# Mutating a minibinder against bacterial D-alanine aminotransferase

The starting design was a helical minibinder of 82 residues, modelled against one face of a bacterial D-alanine aminotransferase.

Starting binder: GKTPEELIEERAKAAQEAYEEFKEALKKGKPKDKKLAKKLEDAAEAYGVQAQNNPDVQEDLDQFFSDVKQLAKKYGYKLKIN

Target: MPTFYLNGDYVPREQALIPVEDRGFIFGDGIYEGVRAVEGQLYEWDLHAERMVRGLAGLRIKCGVAEVEELRGVCERLVRENGLEDAEAFLYLQVTRGAAPRTHYFPPASTKPTVFVSATRFVVPRAMRDNGCSAITHEDMRWSRCDWKTVNLLGSVLARESAQEVGAYEAILHRDGVVTEGAATNVLAVIDGVLRTHPLTPRILPGVTRIVVMSLVEELGIPCREIAFTLDELSRASEVFLCGSTTDVTPVVSIDGATVGSGAPGPVTTQLRTAFEARLYALASATR

Folding the sequences together gives this model.
Amino acid sequence: MPTFYLNGDYVPREQALIPVEDRGFIFGDGIYEGVRAVEGQLYEWDLHAERMVRGLAGLRIKCGVAEVEELRGVCERLVRENGLEDAEAFLYLQVTRGAAPRTHYFPPASTKPTVFVSATRFVVPRAMRDNGCSAITHEDMRWSRCDWKTVNLLGSVLARESAQEVGAYEAILHRDGVVTEGAATNVLAVIDGVLRTHPLTPRILPGVTRIVVMSLVEELGIPCREIAFTLDELSRASEVFLCGSTTDVTPVVSIDGATVGSGAPGPVTTQLRTAFEARLYALASATR
Amino acid sequence: GKTPEELIEERAKAAQEAYEEFKEALKKGKPKDKKLAKKLEDAAEAYGVQAQNNPDVQEDLDQFFSDVKQLAKKYGYKLKIN
Repeated sequence: MPTFYLNGDYVPREQALIPVEDRGFIFGDGIYEGVRAVEGQLYEWDLHAERMVRGLAGLRIKCGVAEVEELRGVCERLVRENGLEDAEAFLYLQVTRGAAPRTHYFPPASTKPTVFVSATRFVVPRAMRDNGCSAITHEDMRWSRCDWKTVNLLGSVLARESAQEVGAYEAILHRDGVVTEGAATNVLAVIDGVLRTHPLTPRILPGVTRIVVMSLVEELGIPCREIAFTLDELSRASEVFLCGSTTDVTPVVSIDGATVGSGAPGPVTTQLRTAFEARLYALASATR
Repeated sequence: GKTPEELIEERAKAAQEAYEEFKEALKKGKPKDKKLAKKLEDAAEAYGVQAQNNPDVQEDLDQFFSDVKQLAKKYGYKLKIN
């Protein structure tokens, strides 16, 4: 029986209910996080917590550093109570502005945020990592503050559904022919021997996995520029990969039915995947 | 094509079959048959990837992974499953 956390209580999933006037439900008025756990160890918790605090501050939701840090213990307890200490898990965290009568203005300051956390098993798709995935390209229909990880996700949902309809793993988004990121991932490409990715602007999420990958790029001396690329440049890339908390480093070997590079994971992608996995699993064996 | 539910059922059946085959091989004097272990690892992954977001099958999925872990522990075998 899965146990969820809701507003200070640990309850069965079937009892984790919110009022219909919750502003997350009505307006998408909330922030979420997704944190990987490996054998009970939360991966890069501090980076996830800092990003959550920034998004909450951006929305002006009264849930700050201390409240978010308390969720570390919640995540750890949910991993234990759901029997995931010997497995890999995904922790979903969400904070909304709370429940109040529907108005476009903020509710009274006394309105308590709604806080929800779940923990589920994450099964690593090693075959996809080894062989690569397919992707489609899709118009980026999201709003202007994609750097805040809000529950305002219809643009990503519609794009990811379009990918699934043709058997692709991800939708690579673009605005006016310029690639931003994936529906649920960041996108990196090797173009003319240089690794490129969209710069950190409000148009993309500052991915935690992206931060780790970029530190590995520096350590390994991989030529890299944080400069956006067009769909035409993407079509000429010798390697493309995705990164994210449940995607890790995943090669893209086909885009819109056209082969990327050789049609297999490339050398830069493989080097970064190997280095990333070494860090991920070394942290778990370090036991805190 | 197949529905997500039909794919889950298919993958669960294949995973259970691989588990039983590996279990029988281990009972027969513990051959270190890497092919059967790999078959089980691949089938368990395919099942888990397909099923992990479907709430109706979570208990079955968790029980299967528990059974595989127990089998591996009993015979001192290392399997790549998570």

The binder lay mainly along target residues R121 to A127. Its second helix met that stretch through E45 and V49, the following loop through Q52, and its third helix through D62 and F65. Binder K69 and N82 reached target D86 and E88, respectively.

All structures and binding outcomes here were computed, and none was measured. Each step placed one mutation in the parent, the best design up to that point.

## 1. E to D at position 45

Binder E45 rested against target P125 and R126 and hydrogen-bonded to the backbone of R126 and A127. With aspartate, computed binding went down, and the parent was retained. The variant could not be placed reliably; the shorter side chain may have held its charge poorly for those backbone bonds.

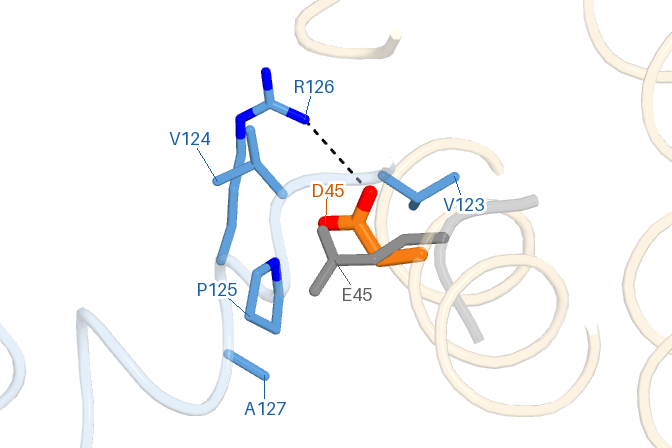
E to D at position 45 beside target V123 to A127, with the old side chain gray, the new one orange and target residues blue. Only one of the repeated predictions is pictured each time, with dashes for its possible hydrogen bonds; a bond that most other predictions lack is treated as absent in the text.

## 2. Q to K at position 52

In the binder's loop, Q52 hydrogen-bonded to the backbone of target V123. The predicted effect of lysine was negative, so it was dropped. K52 made no lasting contact, perhaps because a flexible, charged side chain suited the largely nonpolar surroundings poorly.

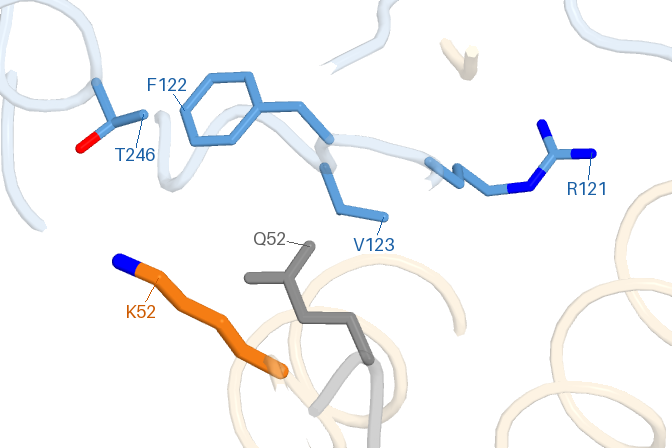
Q to K at position 52, with target R121, F122, V123 and T246.

## 3. F to Q at position 65

Binder F65, in the third helix, lay against target R121. The modelled interaction got much weaker with glutamine, and the parent stood. No dependable binding arrangement emerged, suggesting that an amide could not replace a broad ring against the arginine.

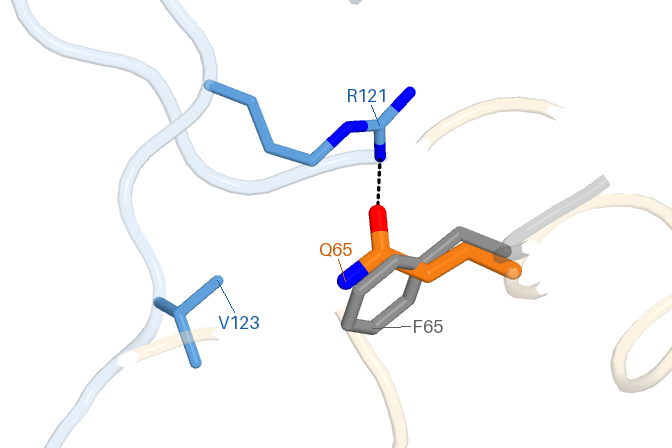
F to Q at position 65, with target R121 and V123.

## 4. E to W at position 45

Tryptophan replaced the binder glutamate that bonded to the backbone of target R126 and A127. Computed binding fell sharply, and the mutation was discarded. The complex was too uncertain to assign contacts, but the bulky ring probably crowded the site and could not accept the backbone's hydrogen bonds.

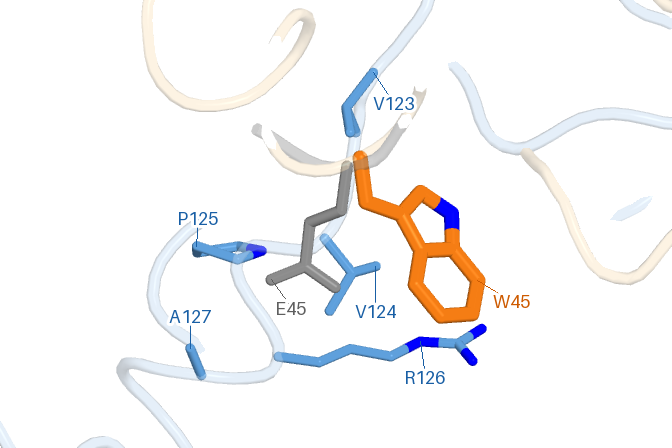
E to W at position 45, with target V123 to A127.

## 5. K to A at position 69

Binder K69, in the third helix, touched target D86 and hydrogen-bonded to its backbone. Alanine left computed binding about level and was not adopted. A69 had no consistent contact, implying that the lysine's bond contributed little.

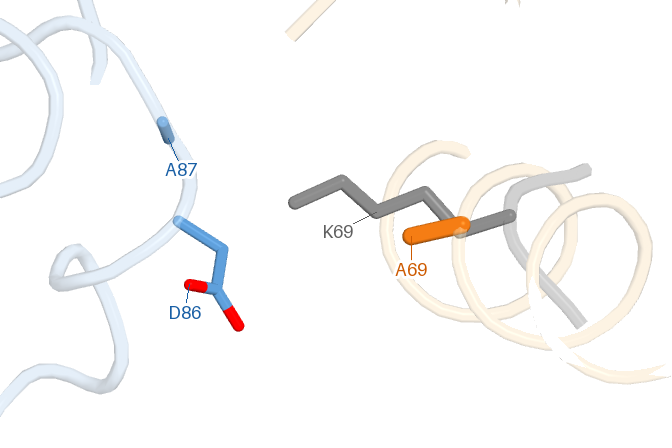
K to A at position 69, with target D86 and A87.

## 6. E to S at position 45

Serine took the place of binder E45, which sat against target P125, R126 and A127. The predicted effect was neutral, and the parent kept glutamate. S45 touched R126 and hydrogen-bonded to the backbone of V124 and R126. Backbone bonding therefore seemed to matter more here than negative charge.

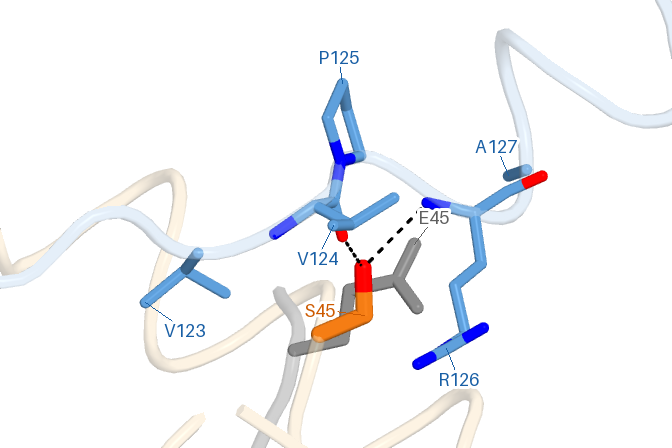
E to S at position 45, with target V123 to A127.

## 7. E to A at position 59

Binder E59, in the third helix, only grazed target M1. With alanine the modelled interaction was essentially unchanged, as was the choice of parent. A59 made no persistent contact, consistent with a peripheral position.

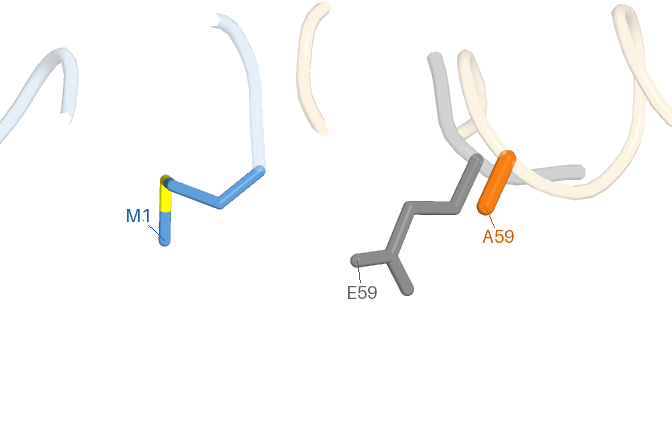
E to A at position 59, with target M1.

## 8. Q to F at position 52

Phenylalanine replaced the binder's loop glutamine, which bonded to the backbone of target V123. Computed binding went up, and this variant became the parent. F52 nestled against target F90 and F122, while binder N53 gained a hydrogen bond to target T120 and binder L61 met target R121. Burying a ring among aromatic neighbours apparently outweighed the lost backbone bond.

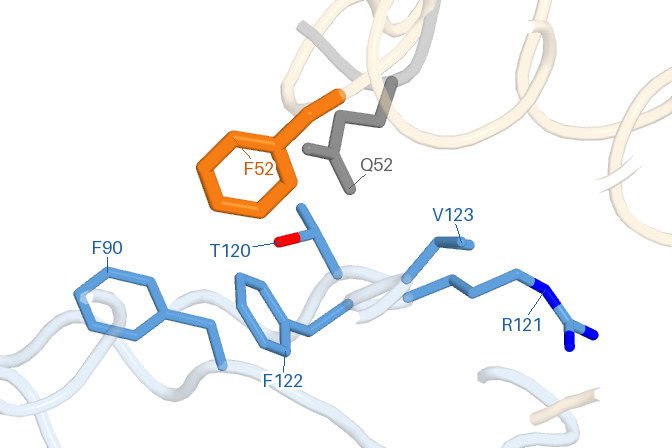
Q to F at position 52, with target F90 and T120 to V123.

## 9. D to Q at position 62

Binder D62, in the third helix, formed a salt bridge with target R121. Glutamine had a negative predicted effect and was not kept. Q62 hydrogen-bonded to R121 and to the backbone of target N82, but the binder's own N82 lost contact with target E88. The longer side chain may have shifted that edge of the interface.

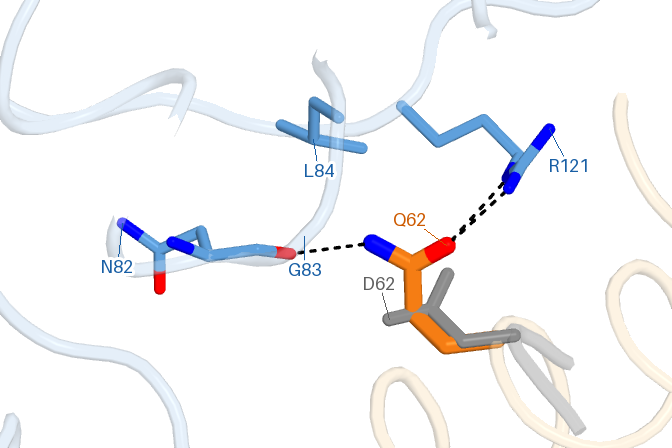
D to Q at position 62, with target N82, G83, L84 and R121.

## 10. F to W at position 52

The parent's F52 sat against target F90 and F122. Tryptophan made the modelled interaction weaker, so phenylalanine stayed. W52 kept both neighbours and added target R121, but binder N53 lost its bond to target T120. The larger ring may have pushed the loop out of position.

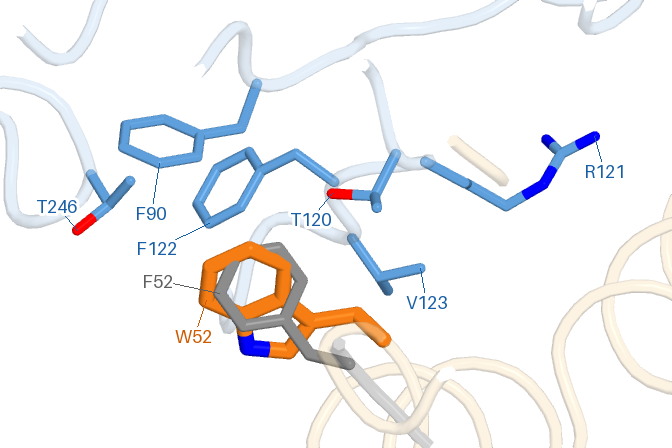
F to W at position 52, with target F90, T120 to V123 and T246.

## 11. D to N at position 62

Asparagine replaced the binder aspartate that paired with target R121. The predicted effect was positive, and the mutation was carried forward. N62 hydrogen-bonded to R121 and the backbone of target N82, while binder Q58 gained contact with target T120 and a bond to the R121 backbone. Glutamine at 62 had found the same partners, so the shorter amide probably fitted with less disturbance.

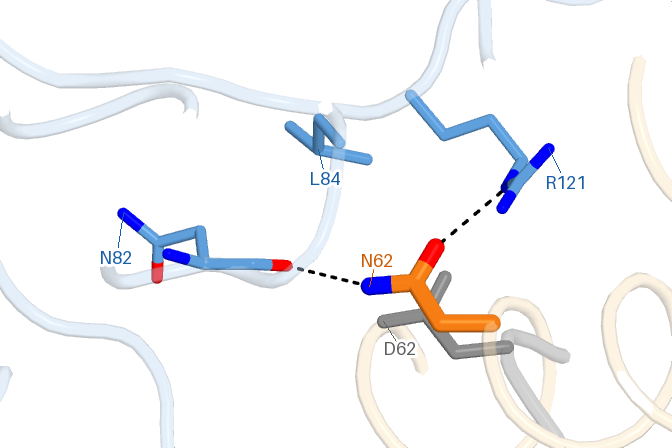
D to N at position 62, with target N82, L84 and R121.

## 12. E to R at position 45

Binder E45 still bonded to the backbone of target R126 and A127. Arginine drove computed binding far down and was rejected. The binder had no well-defined placement; a long, positive side chain would plausibly clash with the site and repel R126.

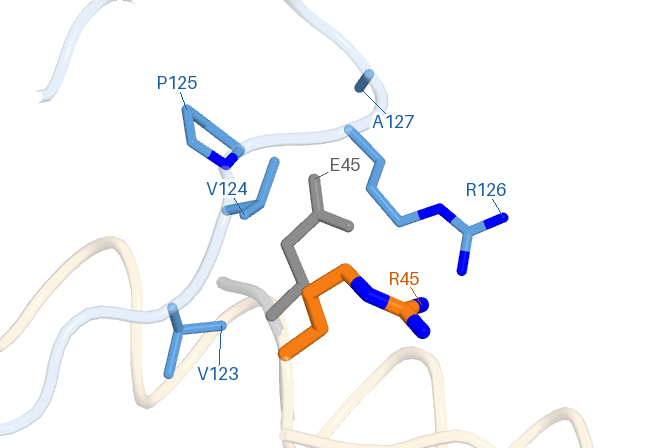
E to R at position 45, with target V123 to A127.

## 13. F to L at position 65

In this parent, binder F65 contacted both target R121 and V123. The modelled interaction weakened with leucine, which was set aside. L65 reached only R121, and binder N62 lost its hydrogen bond to that arginine. The ring likely both spanned the site and steadied R121.

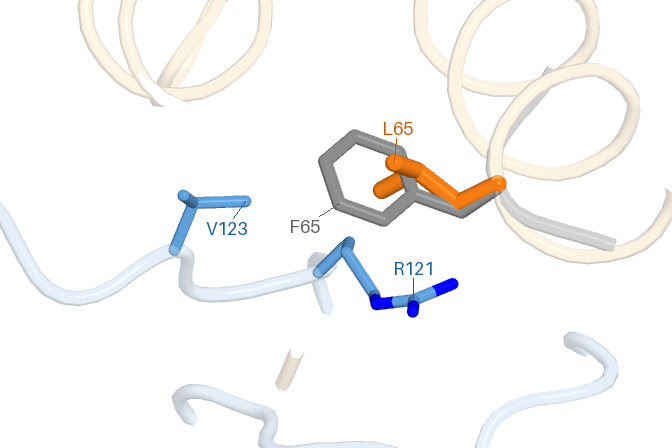
F to L at position 65, with target R121 and V123.

## 14. V to F at position 49

Binder V49, in the second helix, leaned on target P125. Phenylalanine had a strongly negative predicted effect, and valine was retained. F49 touched target P125, M128 and Y169, and binder E45 gained contact with V123. However, E45 lost its backbone bond to target A127, and binder N62 its bond to target N82. The extra bulk may have displaced the binder.

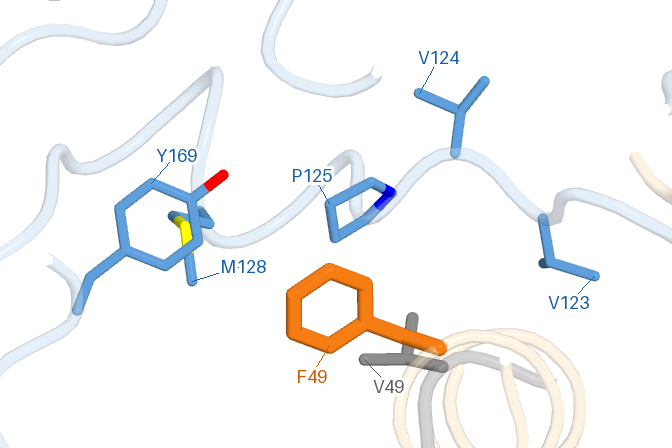
V to F at position 49, with target V123, V124, P125, M128 and Y169.

## 15. P to F at position 55

Binder P55, in the loop, touched target R13. With phenylalanine the modelled interaction got stronger, giving a new parent. F55 lay against target P2, F4, R13, S118, A119 and T120. Binder F52 gained contact with T120 and Q58 a hydrogen bond to it, although N62 lost its bond to target N82. The ring probably covered a surface that proline had left open.

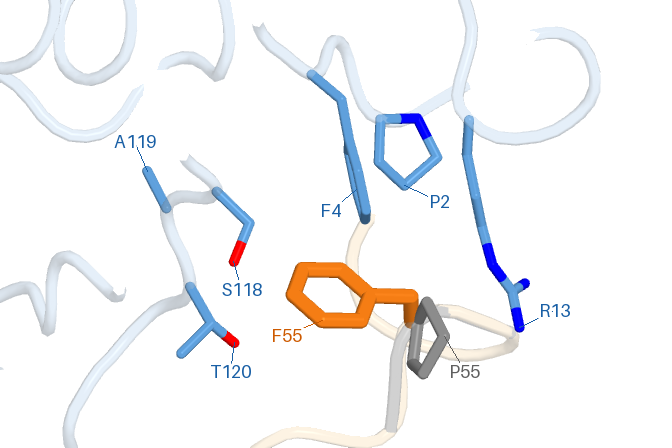
P to F at position 55, with target P2, F4, R13 and S118 to T120.

## 16. F to R at position 65

Arginine replaced the binder ring that bridged target R121 and V123. Computed binding dropped steeply, and the parent was kept. No reliable complex was obtained, plausibly because the mutation removed aromatic contact and put a positive charge beside R121.

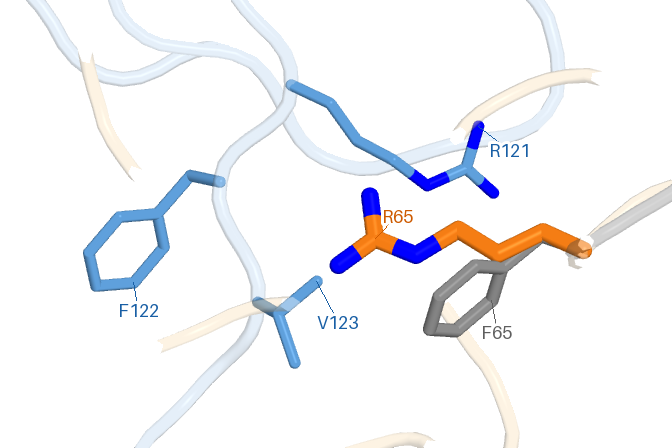
F to R at position 65, laid onto the earlier design's pose, with target R121, F122 and V123.

## The resulting design

The best design came from step 15 and carried Q to F at position 52, P to F at position 55 and D to N at position 62. Its predicted binding was far stronger than at the start, and its interface was modelled with confidence.

Final binder: GKTPEELIEERAKAAQEAYEEFKEALKKGKPKDKKLAKKLEDAAEAYGVQAFNNFDVQEDLNQFFSDVKQLAKKYGYKLKIN

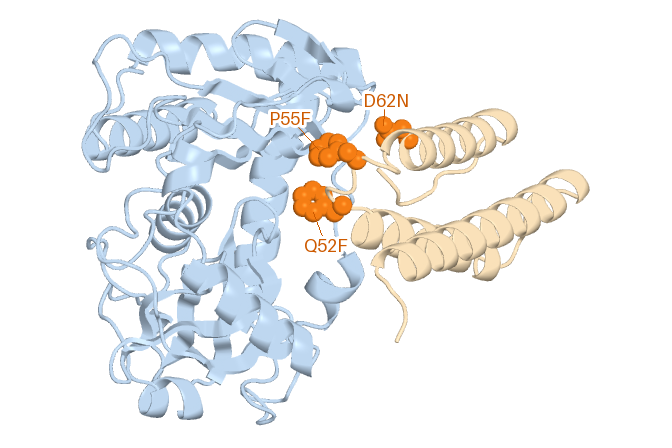
The final complex, with the target pale blue, the binder pale orange and side chains that differ from the start as orange spheres.

## What the predictions favored

The predictions favored phenylalanine at three binder positions: 52 against target F90 and F122, 55 over the patch around target F4 and S118 to T120, and 65 against target R121 and V123. Around R121, they preferred a short, neutral amide at binder position 62, supported by binder Q58 and L61. Near target P125 to A127, they favored compact valine at 49 and a backbone hydrogen-bond partner at 45, either glutamate or serine. Binder positions 59 and 69 tolerated alanine.

The predictions argued against excess bulk at binder positions 45, 49 and 52, positive charge at 45, 52 and 65, and leucine or glutamine in place of the ring at 65. Side-chain length also mattered: aspartate at 45 and glutamine at 62 both lowered computed binding, although each differed from a favored residue by only one methylene group.